Substitutions in a nanobody against a Cytophagales nucleotidyltransferase

Our target was a nucleotidyltransferase from Cytophagales: MKVLPRSVEKCLADYKDSLEELKDIRDLAKSKGLNEKLEQKIIRVFEITHELALTTIGEYFKKEGRKPFSGSRDATVDAFHEDLIDDGEGWLDMIICRIKYNPIYPEDYQPVLVQNILGRYIKLFENFERKMSAKLGD

Our starting binder was this nanobody, numbered sequentially along its chain: EVQLVESGGGLVQPGGSLRLSCVGSGRTLSESAMGWYRQAPGQEPEFLARIILGDFLSYADSVKGRFTISRDLAKSTVYLQMDYLKPEDTAVYYCNARSSRSLEAAWGQGTQVTVSS

Here is the predicted structure of the unmutated complex.
């Protein structure tokens, strides 16, 4: 049973906190270098941030009277059409990269996923933060 | 397909230095996580260093402080500077490239490094 979010504003606040943690980890990686532990933390916080974005999108559409999504792909497509994100292909790529990541054999894809998070996905999250904040009058 | 060629190996005395080069074809370095590995006879392959986009670096504890990975995008080359070499660094050294465009890494042919007096 899923805990009901209090509001889209609360979901966005949680998202902002998670994104700031991810950006702090990126800054640490830049100054101190990467290692296995830090890479695993980057991936973990990325996944949390991505799920919070999807939850925020879902709550926004619910507040707007739209029908609920059945999955993350549908949420992503609708978010693009409603101008909540600019790079629909990039957001779909995040879903694909998460599927390719295998926690049993992380060495095969972990460096590629970390590269994408640090070089591309954080920028996508920052864009969503800006657009969602604007939609809510923040 | 990405093709990688290592060079710069050779025989060196303990305490010496070598710089390995890994030349890639196409757009390899600008799109790939580039890594260095080594394998000594009868041993499992060992990760040494990695450089990814944005010049984020990773090193194995065994070589941290002695080895430095870098790259030159204009020359499509990744380097491994190896300082304070020890006999236990003797191995075949390989570079690899891994990108989101392929499930399998591309590997070079290897270059032999021998540290002996």
């Amino acid at each position: 049973m899923k805990v009901l979010p209090r509001s889209v504003e609360k979901c966005l606040a949680d998202y902002k906190d998670s994104l700031e943690e991810l950006k702090d980890i990126r800054d640490l990686a830049k100054s101190k270098g990467l290692n296995e532990k830090l890479e695993q933390k980057i991936i973990r916080v990325f996944e949390i941030t991505h799920e919070l974005a999807l939850t925020t999108i879902g709550e926004y559409f619910k507040k707007e009277g739209r029908k609920p999504f059945s999955g993350s792909r549908d949420a992503t497509v609708d978010a693009f059409h409603e101008d909540l994100i600019d790079d629909g292909e990039g957001w779909l790529d995040m879903i694909i990269c998460r599927i390719k990541y295998n926690p049993i054999y992380p060495e095969d894809y972990q460096p590629v996923l970390v590269q994408n998070i640090l070089g591309r996905y954080i920028k996508l999250f920052e864009n969503f933060e800006r657009k969602m904040s604007a939609k809510l009058g923040d | 397909e990405v093709q990688l060629v290592e060079s710069g190996g050779g025989l060196v005395q303990p305490g010496g230095s070598l710089r390995l080069s890994c030349v890639g074809s196409g757009r390899t370095l600008s799109e790939s996580a580039m890594g260095w590995y080594r394998q000594a006879p009868g041993q499992e392959p060992e990760f040494l260093a990695r450089i990814i986009l944005g010049d984020f670096l990773s090193y194995a504890d065994s070589v941290k402080g002695r080895f430095t990975i870098s790259r030159d995008l204009a020359k499509s080359t990744v380097y491994l500077q190896m300082d304070y070499l020890k006999p236990e660094d003797t191995a075949v050294y390989y570079c690899n490239a891994r990108s989101s465009r392929s499930l399998e890494a591309a590997w070079g042919q290897g270059t032999q490094v021998t540290v002996s007096s």

Let's begin with the site. The binder's CDR2 lay against target L34, V114, L118 and their neighbours, while CDR1 and CDR2 both offered backbone hydrogen bonds to target Q115. CDR3 reached target D108 and V112.

Structures and outcomes alike were computed rather than measured, with each effect resting on how a structure prediction model rated the interface. Each variant was built on, and compared with, the best design so far, which we'll call the template.

1. We start in CDR2, with L53I and L57V. L53 rested against target Q115 and hydrogen-bonded to it through the backbone, while L57 shared a backbone hydrogen bond with target L34. The variant was predicted to bind more tightly and became the template. The new residues made the same contacts, leaving the gain unexplained.

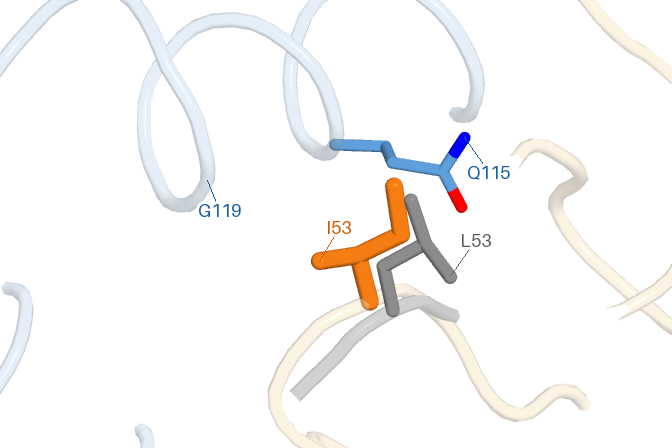
Here is L53I beside target Q115 and G119, with the old side chain gray, the new one orange and target residues blue. The close-ups each come from a single predicted structure, whose polar contacts are dashed; the text follows the consensus of the predictions, so the two can differ.

2. Next came S32Y in CDR1 and F56K in CDR2. S32 only grazed target Q115, whereas F56 nestled among target R26, A29, K30, L34 and L118. Together they were predicted to weaken binding greatly, and the template stayed. No reliable pose emerged. Lysine plausibly suited that partly hydrophobic, partly positive patch poorly, though the bulky tyrosine may also have mattered.

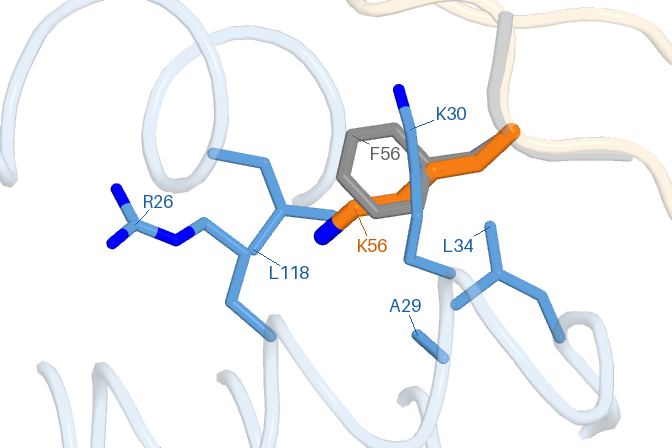
F56K is overlaid on the template's pose, among target R26, A29, K30, L34 and L118.

3. R98Y replaced a CDR3 arginine that lay against target D108, forming a salt bridge and a hydrogen bond to its backbone. This substitution alone was predicted to destabilize the complex severely and was dropped. The binder could not be placed with confidence, perhaps because tyrosine lacked the charge and flexible reach that suited the aspartate.

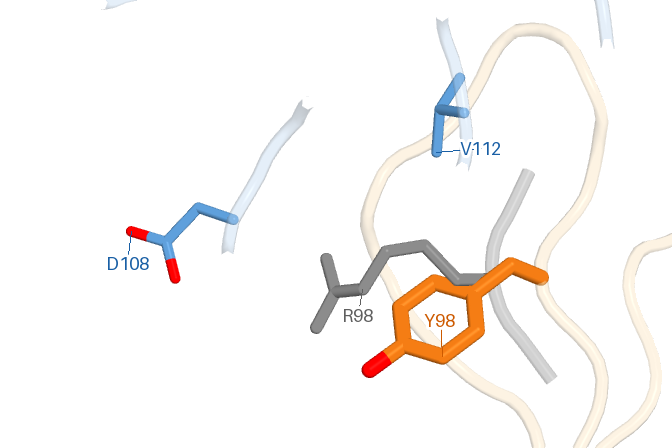
R98Y appears with target D108 and V112.

4. R50S and I52V shortened side chains in CDR2, where R50 touched target P111 and I52 met target L34, V114 and Q115. The result was expected to be a far weaker binder and was set aside. Its pose was uncertain. Lost packing was a likely cause, but we cannot assign it to either substitution.

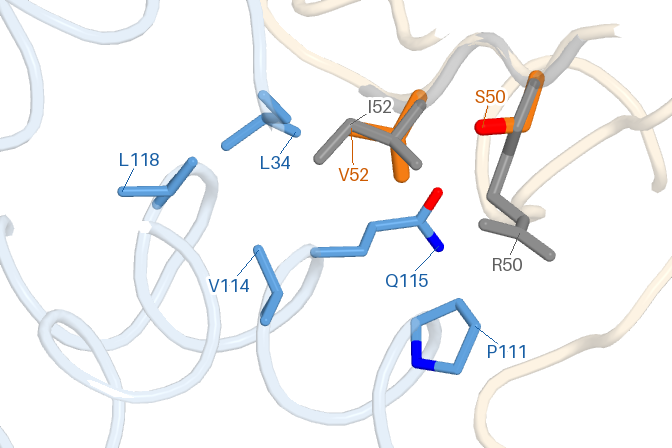
R50S and I52V are overlaid on the template's pose, near target L34, P111, V114 and Q115.

5. A33P in CDR1 was paired with V57L, a return to the starting leucine. Through their backbones, A33 had bonded to target Q115 and V57 to target L34. The pair was predicted to stabilize the complex and was carried forward. Proline, having no backbone NH, gave up its position's hydrogen bond but fitted against target P111, V112 and Q115. L57 kept its bond, and binder S58 gained one to the backbone of target L34. Added packing or a stiffer loop may have helped, although proline's contribution was not isolated.

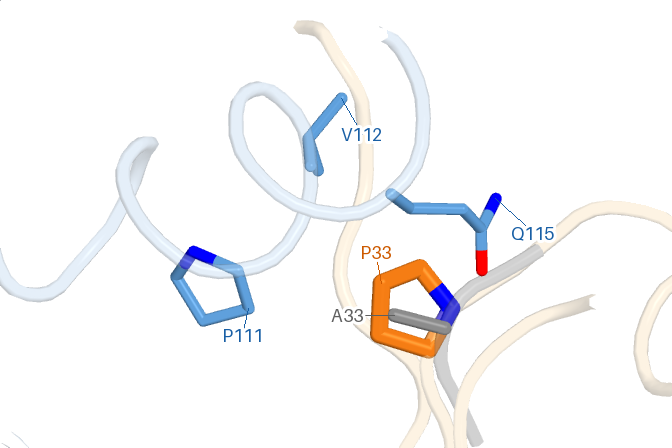
A33P is shown with target P111, V112 and Q115.

6. S102G removed a CDR3 side chain that had no lasting contact with the target. This variant was predicted to bind more weakly, so serine remained. The glycine merely brushed target D108, Y109 and V112. Those contacts explained little, though a looser loop may have carried a cost.

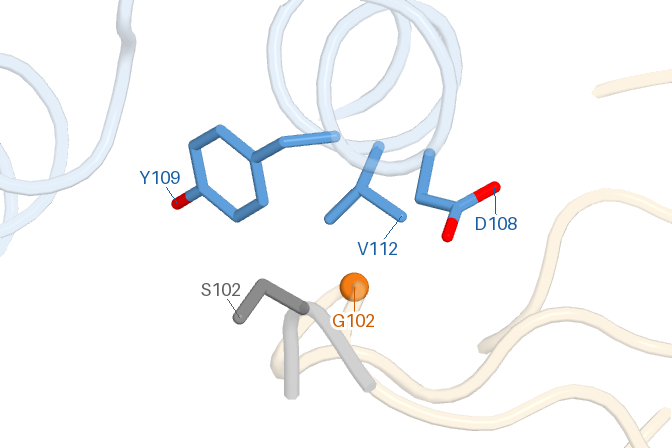
S102G is shown with target D108, Y109 and V112.

7. Next door, L103G replaced a leucine that likewise had no consistent target contact. It was predicted to strengthen binding and entered the template. G103 only skimmed target D108, Y109 and V112, but binder R101 gained a backbone hydrogen bond to target K100. Removing bulk here may have let CDR3 settle closer.

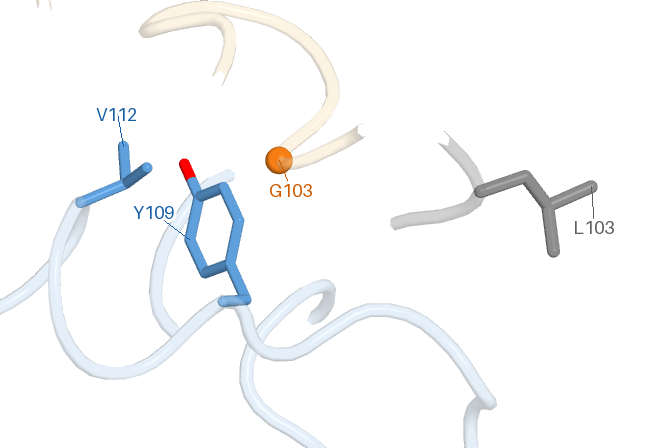
L103G appears near target Y109 and V112, with the earlier binder overlaid on the variant's pose.

8. Staying in CDR3, we come to R98N with S102F. In this template, R98 leaned on target D108 and S102 lightly touched target Y109. The combination was predicted to weaken binding and was not kept. N98 bonded to the backbone of target D108 and touched V112, while F102 met target K100, to which binder R101 lost its bond. That loss, or the missing positive charge, may have outweighed the new contacts.

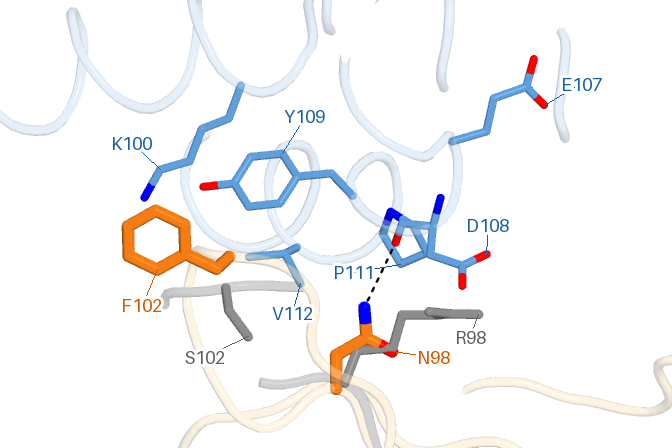
R98N and S102F are shown near target K100, D108, Y109 and V112.

9. I52L altered the CDR2 side chain lying against target L34, V114 and Q115. Expected to be a stronger binder, this variant became the template. Leucine touched the same residues, so the contacts offered no explanation, but its different branching may have fitted the hydrophobic surface better.

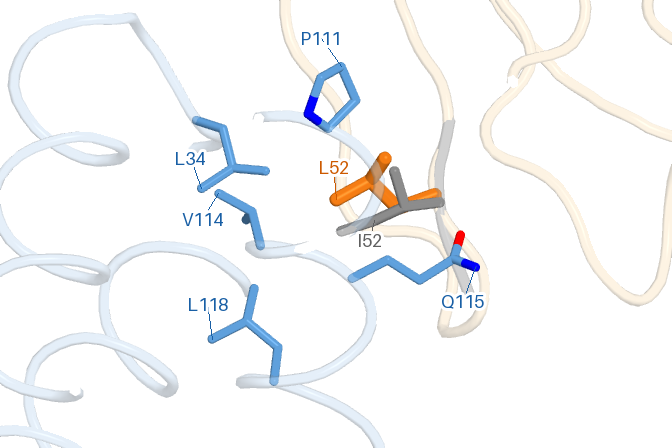
I52L appears among target L34, P111, V114, Q115 and L118.

10. P33S came with F56I. The proline had sat against target P111, V112 and Q115, and the phenylalanine against target R26, A29, K30, L34 and L118. The variant was predicted to bind much more weakly, leaving the template unchanged. There was no dependable pose to inspect, but losing either ring could have cost packing.

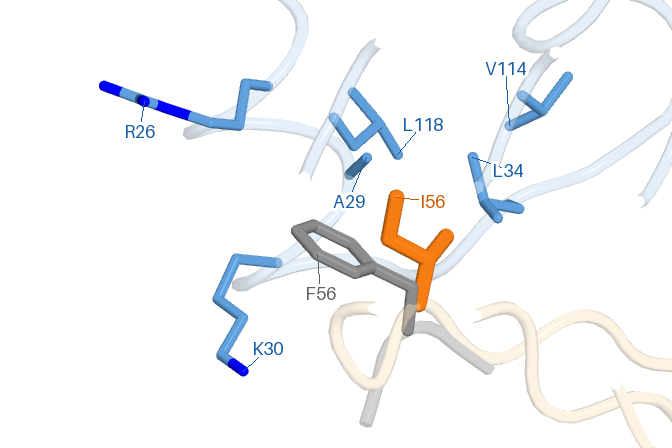
F56I is overlaid on the template's pose, near target R26, A29, K30, L34 and L118.

11. R50W put tryptophan in CDR2 where arginine had touched target P111. It was predicted to destabilize the complex greatly and was discarded. Yet W50 contacted target E39, Q110 and P111, and binder S58 and R98 gained hydrogen bonds to target E39 and the D108 backbone, respectively. These additions did not explain the outcome. Possibly arginine's charge or flexibility mattered near the acidic E39.

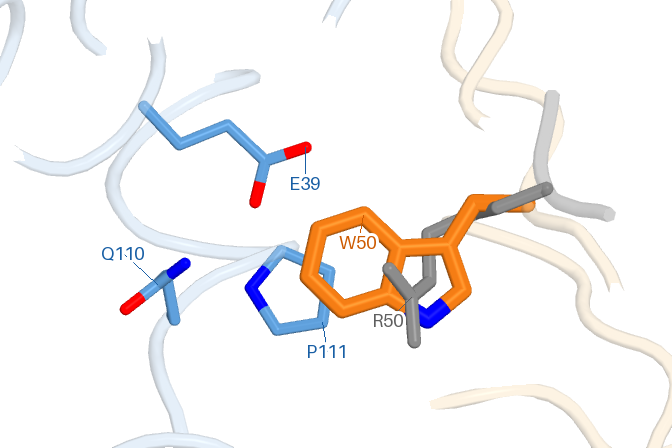
R50W is shown with target E39, Q110 and P111.

12. P33I exchanged the CDR1 ring resting on target P111, V112 and Q115 for a branched side chain. The prediction was for weaker binding, and proline stayed. Isoleucine kept those partners, binder R98 reached target V112, and binder S100 gained a backbone bond to target N116. However, the backbone bonds from binder E31 to target Q115 and binder R101 to target K100 disappeared, suggesting that proline had helped position the loops.

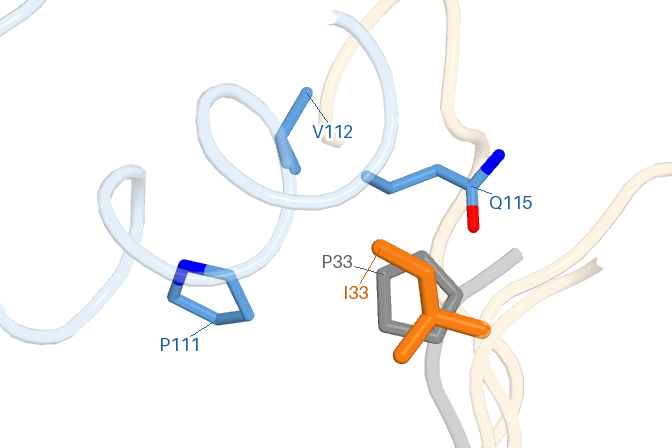
P33I appears with target P111, V112 and Q115.

13. L52Q in CDR2 was combined with S99G in CDR3. L52 had pressed against target L34, V114 and Q115, while S99 scarcely reached target V112. The pair was predicted to weaken binding sharply and went no further. No convincing pose was found. A polar amide on a hydrophobic surface could have been responsible, as could a more flexible CDR3.

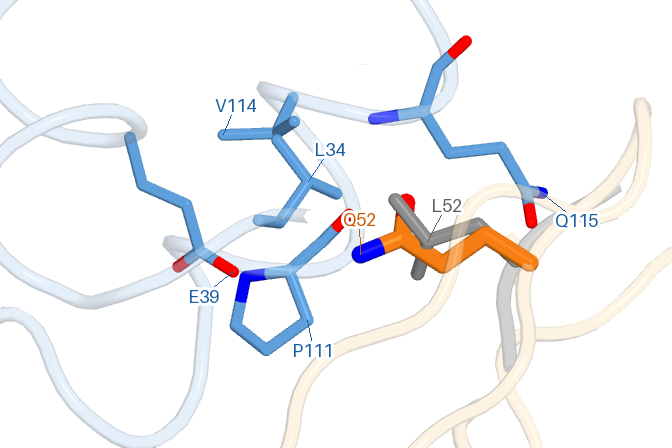
L52Q is shown near target L34, V114 and Q115.

14. I53T introduced a hydroxyl in CDR2, where isoleucine touched target Q115 and bonded to it through the backbone. The variant was predicted to bind about as tightly as the template, which was retained. Threonine preserved those contacts and added a hydrogen bond to Q115, whose benefit may have been offset by the cost of shedding water.

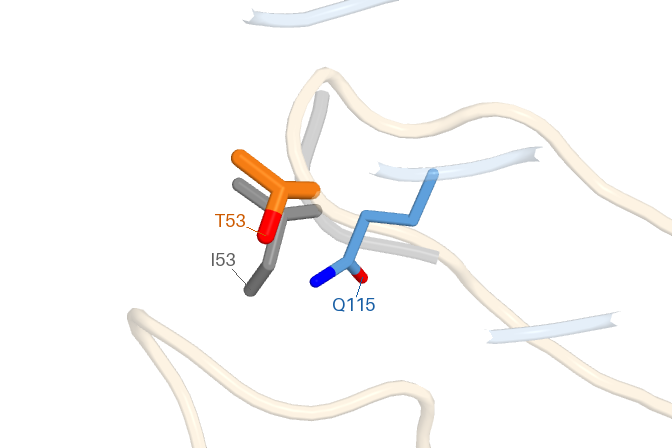
I53T appears beside target Q115.

15. G54T and G103H gave side chains to glycines in CDR2 and CDR3. G54 had a backbone bond to target K30, and G103 grazed target D108, Y109 and V112. This was expected to be a much weaker binder, so both glycines stayed. T54 kept its bond and H103 lay against target K100 and Y109, but binder R101 lost its bond to K100. Bulk at 103 may again have hindered that bond, although threonine could also have strained CDR2.

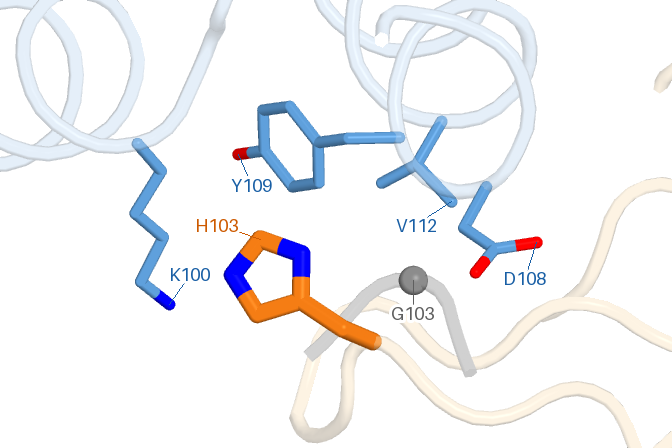
G103H is shown with target K100, D108, Y109 and V112.

The best design overall was therefore variant 9, which carried A33P, I52L, L53I and L103G and was predicted to bind far more tightly than the starting nanobody: EVQLVESGGGLVQPGGSLRLSCVGSGRTLSESPMGWYRQAPGQEPEFLARILIGDFLSYADSVKGRFTISRDLAKSTVYLQMDYLKPEDTAVYYCNARSSRSGEAAWGQGTQVTVSS

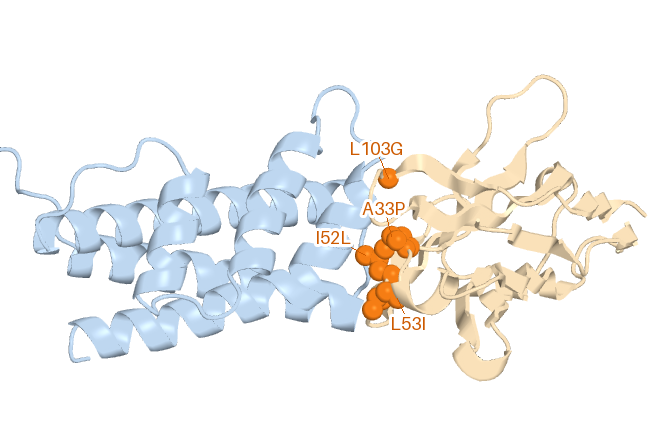
The final complex has the target in pale blue, the binder in pale orange and side chains that differ from the start as orange spheres.

So what did this target want from a binder? The predictions favored a hydrophobic CDR2 core, with leucine at 52 against target L34 and V114 and phenylalanine at 56 in the patch around target K30 and L118. Proline at 33 covered target P111 and V112. Arginine was favored at 50, beside target P111, and at 98, opposite target D108. Backbone hydrogen bonds from binder positions 31, 53, 54, 57 and 101 completed the modelled interface, with 53 accepting isoleucine or threonine. In CDR3, glycine was preferred at 103 but serine at 102.

The predictions argued against tryptophan at 50, tyrosine at 98 and bulk at 103. Less certainly, because the substitutions came in pairs, they also disfavored a smaller or polar residue at 52 and loss of the ring at 56. Extra contacts alone were no guarantee of tighter predicted binding.